The target is a prophage protein from Enterobacteriaceae.

Target sequence: MNTKTEDTLTSLKMLSAMEREMHERATKVGAHILSVHALMVAGVIENAAEFIEEQHKEISALKAQLAGAGTTLPVAGQRVVIVGNPSQEFIILSEMANGYLITPSPTDENKPLEDVRIVARDRVVFTDPAASSTFNA

Starting minibinder sequence: MSKKKLTKERIEKINALSEAIADAFGVPSFDFSEVLKDVDDDDKEELFSREINIHAQVLYKIVKLRN

The two are predicted to dock like this:
Amino acid sequence: MNTKTEDTLTSLKMLSAMEREMHERATKVGAHILSVHALMVAGVIENAAEFIEEQHKEISALKAQLAGAGTTLPVAGQRVVIVGNPSQEFIILSEMANGYLITPSPTDENKPLEDVRIVARDRVVFTDPAASSTFNA
Amino acid sequence: MSKKKLTKERIEKINALSEAIADAFGVPSFDFSEVLKDVDDDDKEELFSREINIHAQVLYKIVKLRN
């Protein structure tokens, strides 16, 4: 398993522990809906980590076979700037029906992600040449 | 009035994050107007910030793994 995958799995386990802490806090103050929600989200994160770990073994073997084969990058994870503010880079977290859910590119993976935004499709410009050629080709 | 507008905006953000996670992992999304219904207003700002951060970081880590 590579270092990037190991770091991701470690981060997901930490984030799950933070949600389990929220579950404990919510239970103590009687916020029962939040308490149940936090436990469910912790479970989702843990299942995702387990799935990534299992799929990583398969994906690593498959990537070695497919080296040089053409692949299409998903929109999530692509770098963009907002029209009128080209100095601030963002990463797409998800594509929505009416736009993109984006976050500023973090300089430190451990810092809180403070400025998640929802922006219209026509307000972003893709800055990754590979992504741009994929959608126009 | 101000607090009501800020809460609505933050609910929209966290609901969008929850939907993105649900889409990525095939799980139900959550409506945070219901999730935080029983939370005291004095605690909501901290809990919104923590939940937004946790959800955003989960998505970011998964998205980064694909690259």
């Amino acid at each position: 398993m590579n270092t990037k995958t190991e770091d991701t799995l470690t981060s997901l386990k930490m984030l799950s522990a933070m949600e389990r802490e929220m579950h404990e806090r919510a239970t103590k103050v009687g916020a029962h809906i939040l308490s149940v929600h936090a436990l469910m989200v912790a479970g989702v994160i843990e299942n995702a980590a387990e799935f990534i770990e299992e799929q990583h073994k398969e994906i690593s073997a498959l990537k070695a076979q497919l080296a040089g084969a053409g692949t299409t990058l998903p929109v999530a994870g692509q770098r963009v700037v907002i029209v009128g503010n080209p100095s601030q880079e963002f990463i797409i977290l998800s594509e929505m029906a009416n736009g993109y859910l984006i976050t500023p590119s973090p300089t430190d993976e451990n810092k809180p992600l403070e400025d998640v935004r929802i922006v219209a499709r026509d307000r972003v410009v893709f800055t990754d040449p590979a992504a741009s050629s994929t959608f126009n080709a | 009035m101000s607090k009501k507008k800020l809460t609505k905006e933050r609910i929209e953000k966290i609901n969008a994050l929850s939907e993105a996670i649900a889409d990525a992992f095939g799980v139900p999304s959550f409506d945070f107007s219901e999730v935080l219904k029983d939370v005291d207003d004095d605690d909501k700002e901290e809990l919104f910030s923590r939940e937004i951060n946790i959800h955003a970081q989960v998505l970011y880590k998964i998205v980064k793994l694909r690259n």

Every structure and effect described here rests on a computed prediction of the interface, not on measurement.

The first mutant changes the binder with Phe25Trp/Lys37Arg, enlarging an aromatic ring in helix 1 and exchanging one positive side chain for another in helix 2. The starting design has no reliable placement on the target, so neither old residue has known partners. Predicted binding is about unchanged, and the starting design remains the current lead. The mutant cannot be placed reliably either.

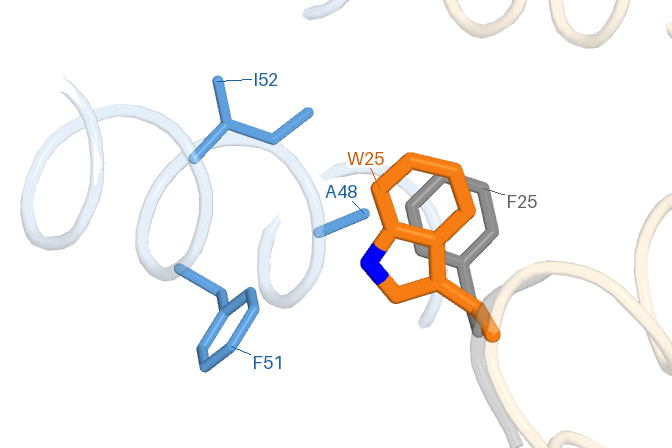
Phe25Trp is shown with the old side chain in gray, the new one in orange, and target Ala48, Phe51 and Ile52 in blue. These views use one predicted model apiece and draw its polar contacts as dashes; the text follows the consensus of the predictions, so the two can differ.

Phe30Ile/Asn53Asp replaces a ring in the loop after helix 1 with a branched side chain and makes a helix 3 amide acidic. The old contacts are again unknown. The calculation has no real preference between this mutant and the current lead, which is kept. No dependable binding mode emerges.

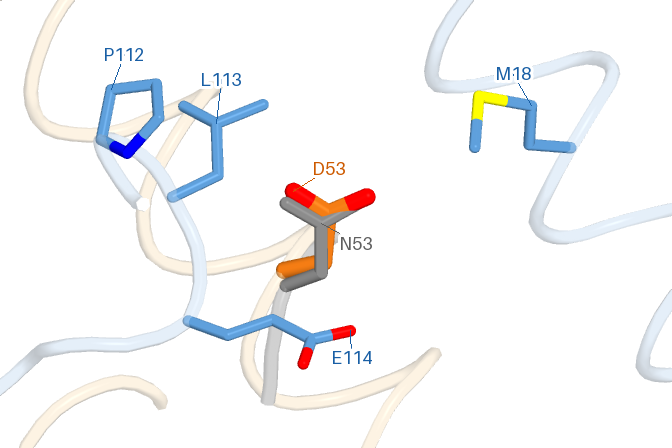
Asn53Asp is shown with target Met18, Pro112, Leu113 and Glu114.

Glu51Asn/His55Lys makes helix 3 more positive, at two positions with no assigned partners. It is predicted to weaken binding and is dropped. With the mutant's placement also uncertain, contacts cannot explain the loss.

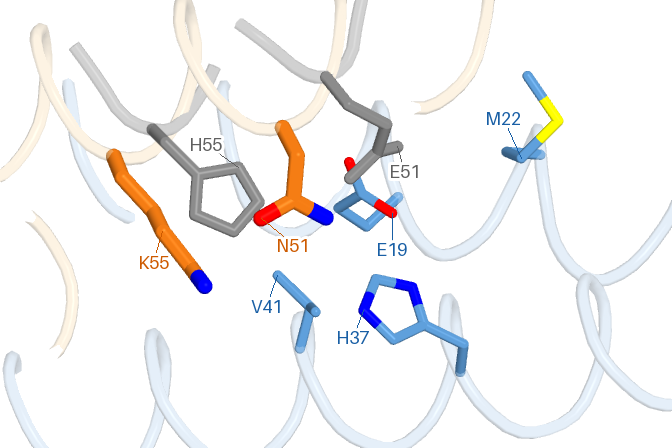
Glu51Asn/His55Lys is shown with target Glu19, Met22, His37 and Val41.

Leu59Pro/Leu65Trp replaces two helix 3 leucines whose contacts are undefined. This mutant is expected to be a weaker binder and is set aside. It has no settled position on the target. Proline inside a helix disrupts backbone hydrogen bonding, a plausible cause, although the bulky tryptophan could also contribute.

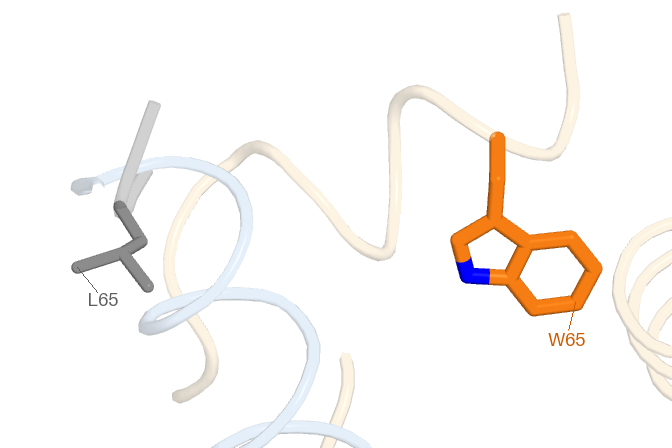
Leu65Trp is shown with the old binder laid onto the new pose, and no target residue near enough to draw.

Phe32Leu/Arg50Gly removes a ring from helix 2 and a long, charged side chain from helix 3, neither with established contacts. The pair is disfavored by the calculation and is not kept. There is no trustworthy interface to inspect, though glycine may make the helix less stable.

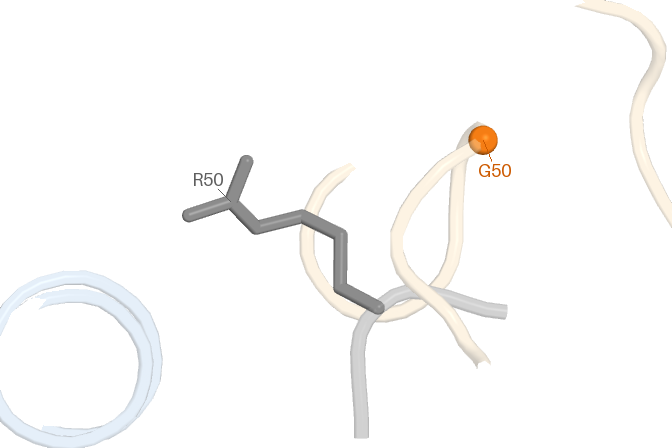
Arg50Gly is shown with the old binder superimposed on the new pose, and no target residue within drawing range.

Ala16Ser/Leu17Val/Ile54Phe makes one helix 1 residue more polar, shortens its neighbor and adds a ring to helix 3. What the old residues touch is unresolved. The combination is predicted to weaken binding, so the current lead stays. Placement remains uncertain, but serine and valine suit a helix less well than alanine and leucine, which may play a part.

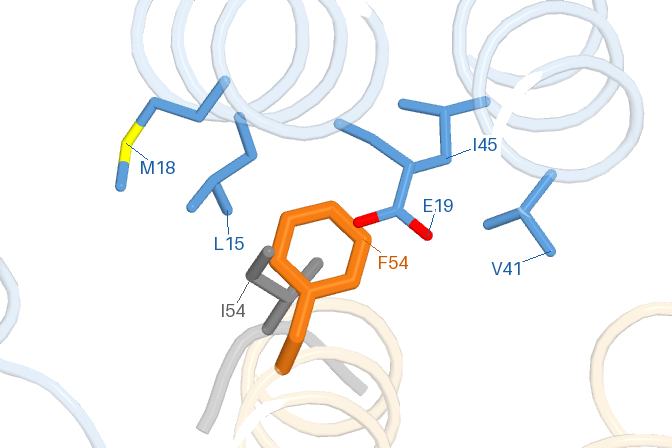
Ile54Phe is shown with target Leu15, Met18, Glu19, Val41 and Ile45.

Phe30Leu/Ile54Ala/Leu65Val shrinks three hydrophobic side chains, one in a loop and two in helix 3, all without defined partners. The result is expected to be a weaker binder and is discarded. It yields no reliable contacts, so a loss of nonpolar packing is only a guess at the cause.

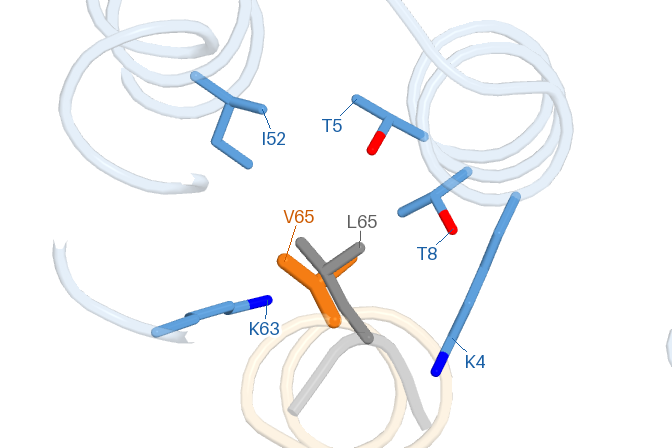
Leu65Val is shown with target Lys4, Thr5, Thr8, Ile52 and Lys63.

Asp23Glu/Gln57Met lengthens an acid in helix 1 and trades a helix 3 amide for a flexible, nonpolar side chain. Neither old residue has contacts that can be assigned. This mutant is predicted to strengthen binding and becomes the current lead. The binder now has a defined position, with Met57 lying against target Leu15, Lys111, Pro112 and Leu113, while Glu23 makes no consistent target contact. Methionine may help by bridging a target helix and loop, but the two mutations are not tested separately.

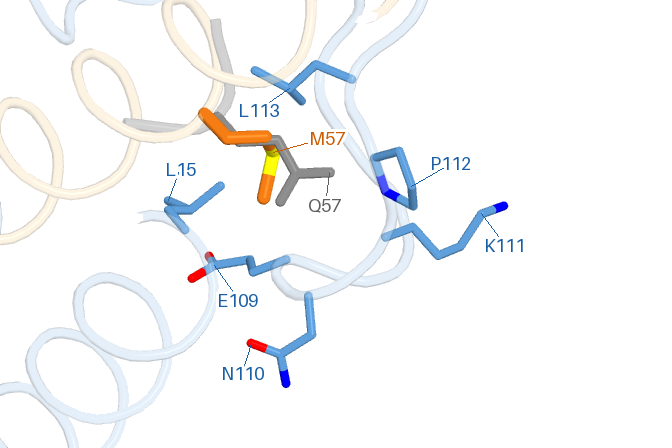
Gln57Met is shown with target Leu15 and the stretch from Glu109 to Leu113.

Ala24Ile/Asp40Pro/Arg50Glu alters helix 1, the loop before helix 3, and helix 3 itself. Binder Ala24 and Asp40 have no steady partners on the target, while Arg50 rests against target Met22 and near the similarly charged target Arg25. The calculation favors this mutant, and all three mutations pass into the current lead. Glu50 keeps the Met22 contact, Pro40 meets target Val29, and binder Val39 now reaches target Ala31. Ile24 still has no steady target contact. Relief of charge repulsion and a stiffer, better-packed loop are both plausible contributors.

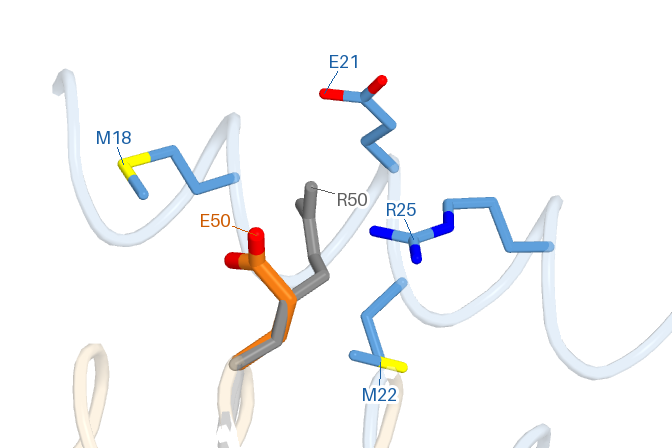
Arg50Glu is shown with target Met18, Glu21, Met22 and Arg25.

Phe30Ile/Met57Gln replaces the loop ring that lies against target His37 and Met40, and restores glutamine where methionine touches target Leu15 and Asn110 through Leu113. It is predicted to weaken binding and is not carried forward. Ile30 keeps His37 but loses Met40. Gln57 contacts Leu15 and Leu113 and forms a hydrogen bond to the target Lys111 backbone. Elsewhere, binder Val35 loses its backbone hydrogen bond with target Leu34, and binder Asp38 loses its contact with target Ala31 and its bond to the target His32 backbone. The smaller residue at position 30 may loosen this whole stretch, though either mutation could contribute.

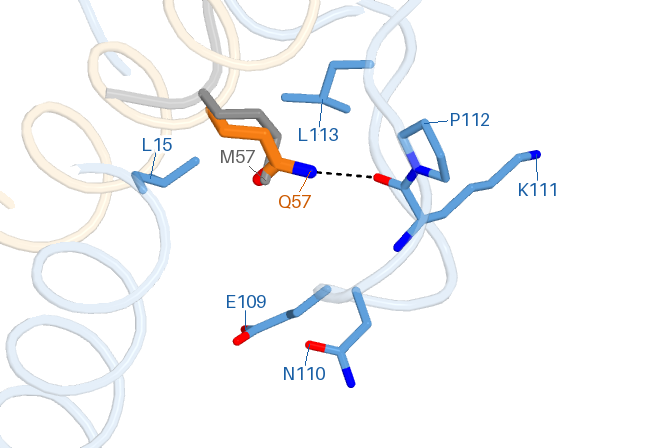
Met57Gln is shown with target Leu15 and target loop residues Glu109 to Leu113.

Val27Ile/Phe32Leu enlarges a loop residue that touches target Val44 and removes the helix 2 ring that rests on target His37. This mutant is expected to be a much weaker binder and is rejected. It can no longer be placed with confidence. Both mutations preserve hydrophobic character, which suggests that shape matters at one or both positions.

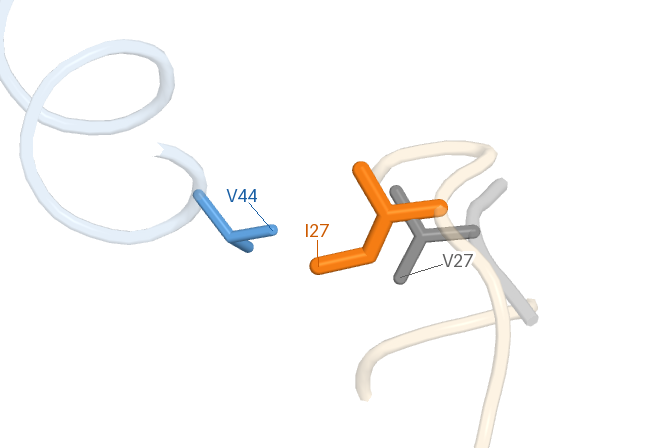
Val27Ile is shown beside target Val44, with the mutant laid onto the earlier design's pose.

Glu34Phe/Met57Gln puts a ring in helix 2, where glutamate only grazes target Ile33, and replaces the methionine lying between target Leu15 and the Asn110 to Leu113 loop. The pair is favored by the calculation and becomes the current lead. Phe34 packs against Ile33, while Gln57 again contacts target Leu15 and Leu113 and bonds to the Lys111 backbone. Met57Gln has now appeared with the same contacts in a disfavored and a favored mutant, so its partner mutation probably makes the difference. A nonpolar ring should cover isoleucine better than a carboxylate does.

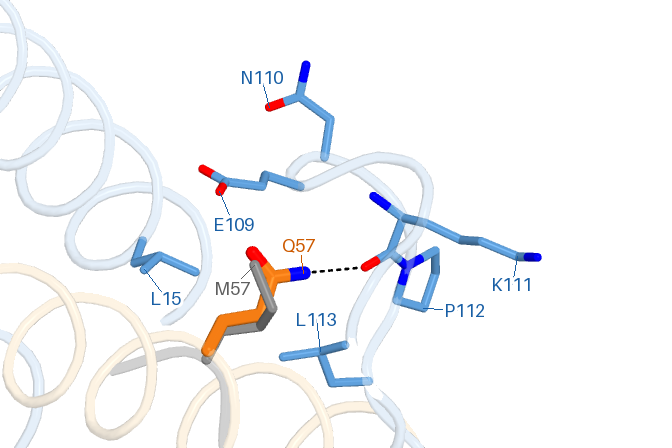
Met57Gln is shown among target Leu15, Glu109, Asn110, Lys111, Pro112 and Leu113.

Asp38Glu/Val58Ile adds a carbon to each of two side chains. Asp38, in the loop after helix 2, touches target Ala31 and Ile33 and hydrogen-bonds to the backbone of target His32 and Ile33. Val58, in helix 3, sits against target Leu15 and Ile45. The mutant is predicted to weaken binding greatly and is dropped. Glu38 keeps the old contacts, adding packing with target His32 and a bond to the target Leu34 backbone. Ile58 keeps the same partners, and binder His55 gains a hydrogen bond to target His37. However, binder Phe34 leaves target Ile33, and binder Val35 shifts onto it, giving up its backbone bond with target Leu34 and its contact with target His37. The longer acid may push helix 2 out of position at a cost the new bonds do not repay, although crowding by Ile58 cannot be excluded.

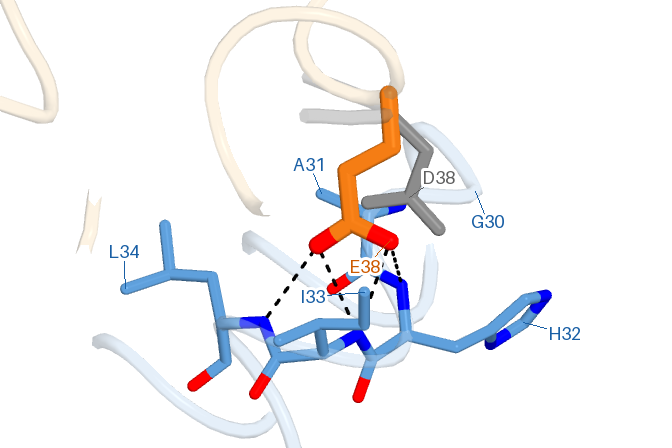
Asp38Glu is shown with target Gly30, Ala31, His32, Ile33 and Leu34.

Phe30Val/Asp38Glu shrinks the loop residue that contacts target His37 and Met40 and lengthens the acid that holds the backbone of target His32 and Ile33. It is strongly disfavored by the calculation, and the current lead stands. No reliable binding mode remains. Both mutants carrying Asp38Glu fare very poorly, which casts suspicion on the longer side chain, but losing the Phe30 ring may matter too.

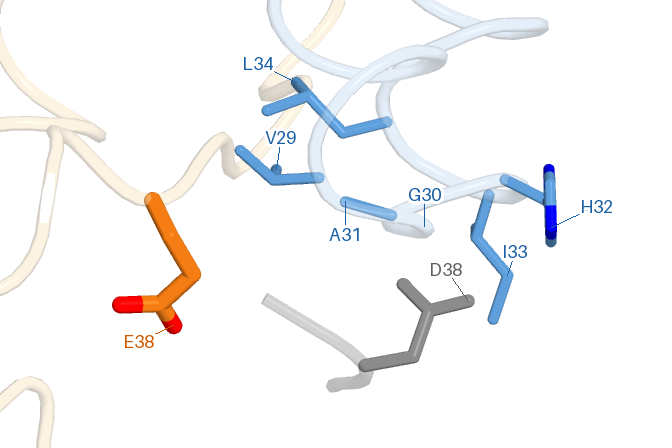
Asp38Glu is shown with target Val29 through Leu34, the mutant being laid onto the earlier design's pose.

Leu47Val/Ile52Val shortens two helix 3 residues. Binder Leu47 nestles against target Met22, Arg25 and Leu34, whereas binder Ile52 only brushes target Leu113 and Glu114. A far weaker binder is expected, and neither mutation is kept. The mutant's position is too uncertain to assign contacts. Valine may fail to fill the space Leu47 occupies, though position 52 could also support the binder's own fold.

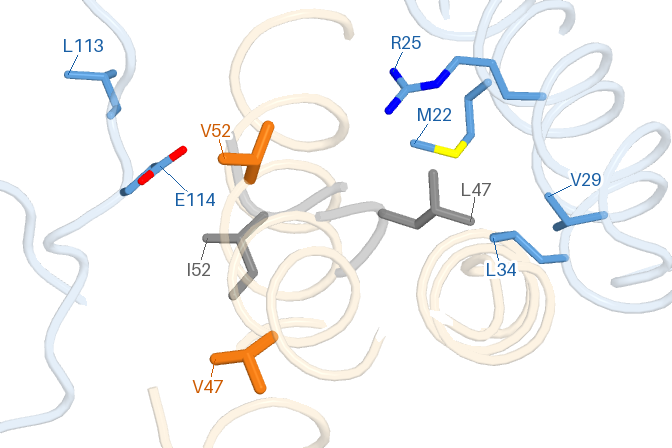
Leu47Val/Ile52Val is overlaid on the earlier design's pose, with target Met22, Arg25, Val29, Leu34, Leu113 and Glu114.

Leu59Val/Leu65Ala trims two leucines farther along helix 3. Leu59 contacts target Leu93, and Leu65 lies against target Lys4, Thr8 and Ile52. The pair is predicted to weaken binding sharply and is not adopted. The binder again loses its defined placement, possibly because the shorter side chains no longer anchor this end of the helix. The share of each mutation is unknown.

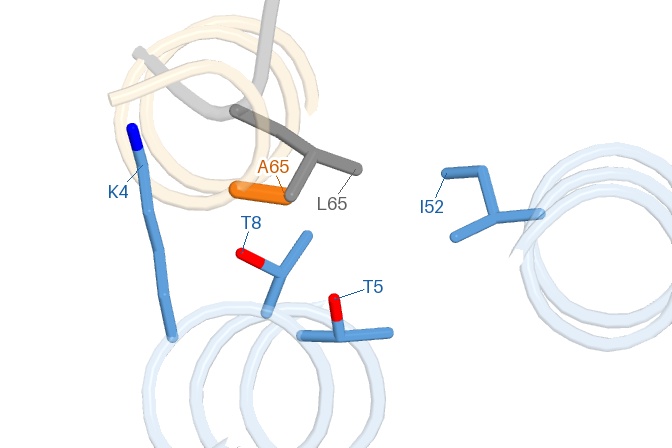
Leu65Ala is overlaid on the earlier design's pose, with target Lys4, Thr5, Thr8 and Ile52.

The best design overall is the lead produced by Glu34Phe/Met57Gln. It differs from the start by Asp23Glu/Ala24Ile/Glu34Phe/Asp40Pro/Arg50Glu, with position 57 back at glutamine. Its interface is modelled with confidence, and it is expected to be a far stronger binder than the starting design.

Final sequence: MSKKKLTKERIEKINALSEAIAEIFGVPSFDFSFVLKDVPDDDKEELFSEEINIHAQVLYKIVKLRN

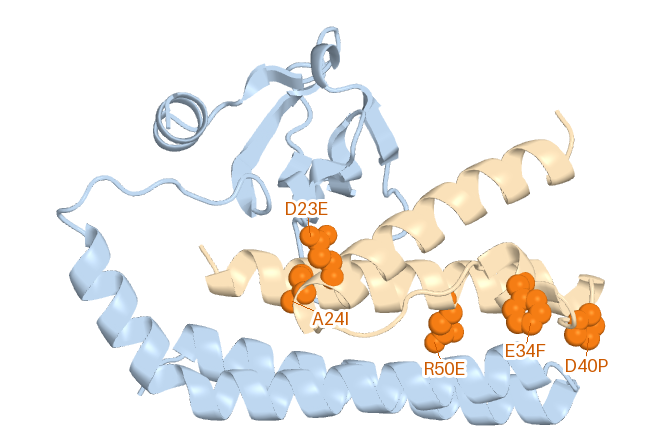
The whole final complex is shown with the target in pale blue, the binder in pale orange, and side chains that differ from the start as orange spheres.

Against this target, the predictions favor a long helix 3 with well-fitted hydrophobic side chains: Leu47 against target Met22 and Leu34, Val58 against target Leu15 and Ile45, Leu59 on target Leu93, and Leu65 by target Thr8 and Ile52. Position 57 accommodates methionine or glutamine between target Leu15 and Leu113. Near target Arg25, acids appear preferable to a positive residue, and binder Glu46 and Glu50 both form salt bridges with it in the final model. Binder Lys61 and Lys64 likewise pair with target Glu109.

Along target Val29 to Val44, the favored design places Val27 against Val44, the rings of Phe30 and Phe32 against His37, and Phe34 over Ile33. A short acid at binder position 38 bonds to the target backbone, and Pro40 rests on target Val29. The predictions argue against shrinking those rings or the helix 3 leucines, lengthening Asp38, putting proline or glycine inside helix 3, or disturbing the backbone bond between binder Val35 and target Leu34. These preferences are inferred from combined mutations, but even conservative-looking pairs at this interface can carry a large predicted cost.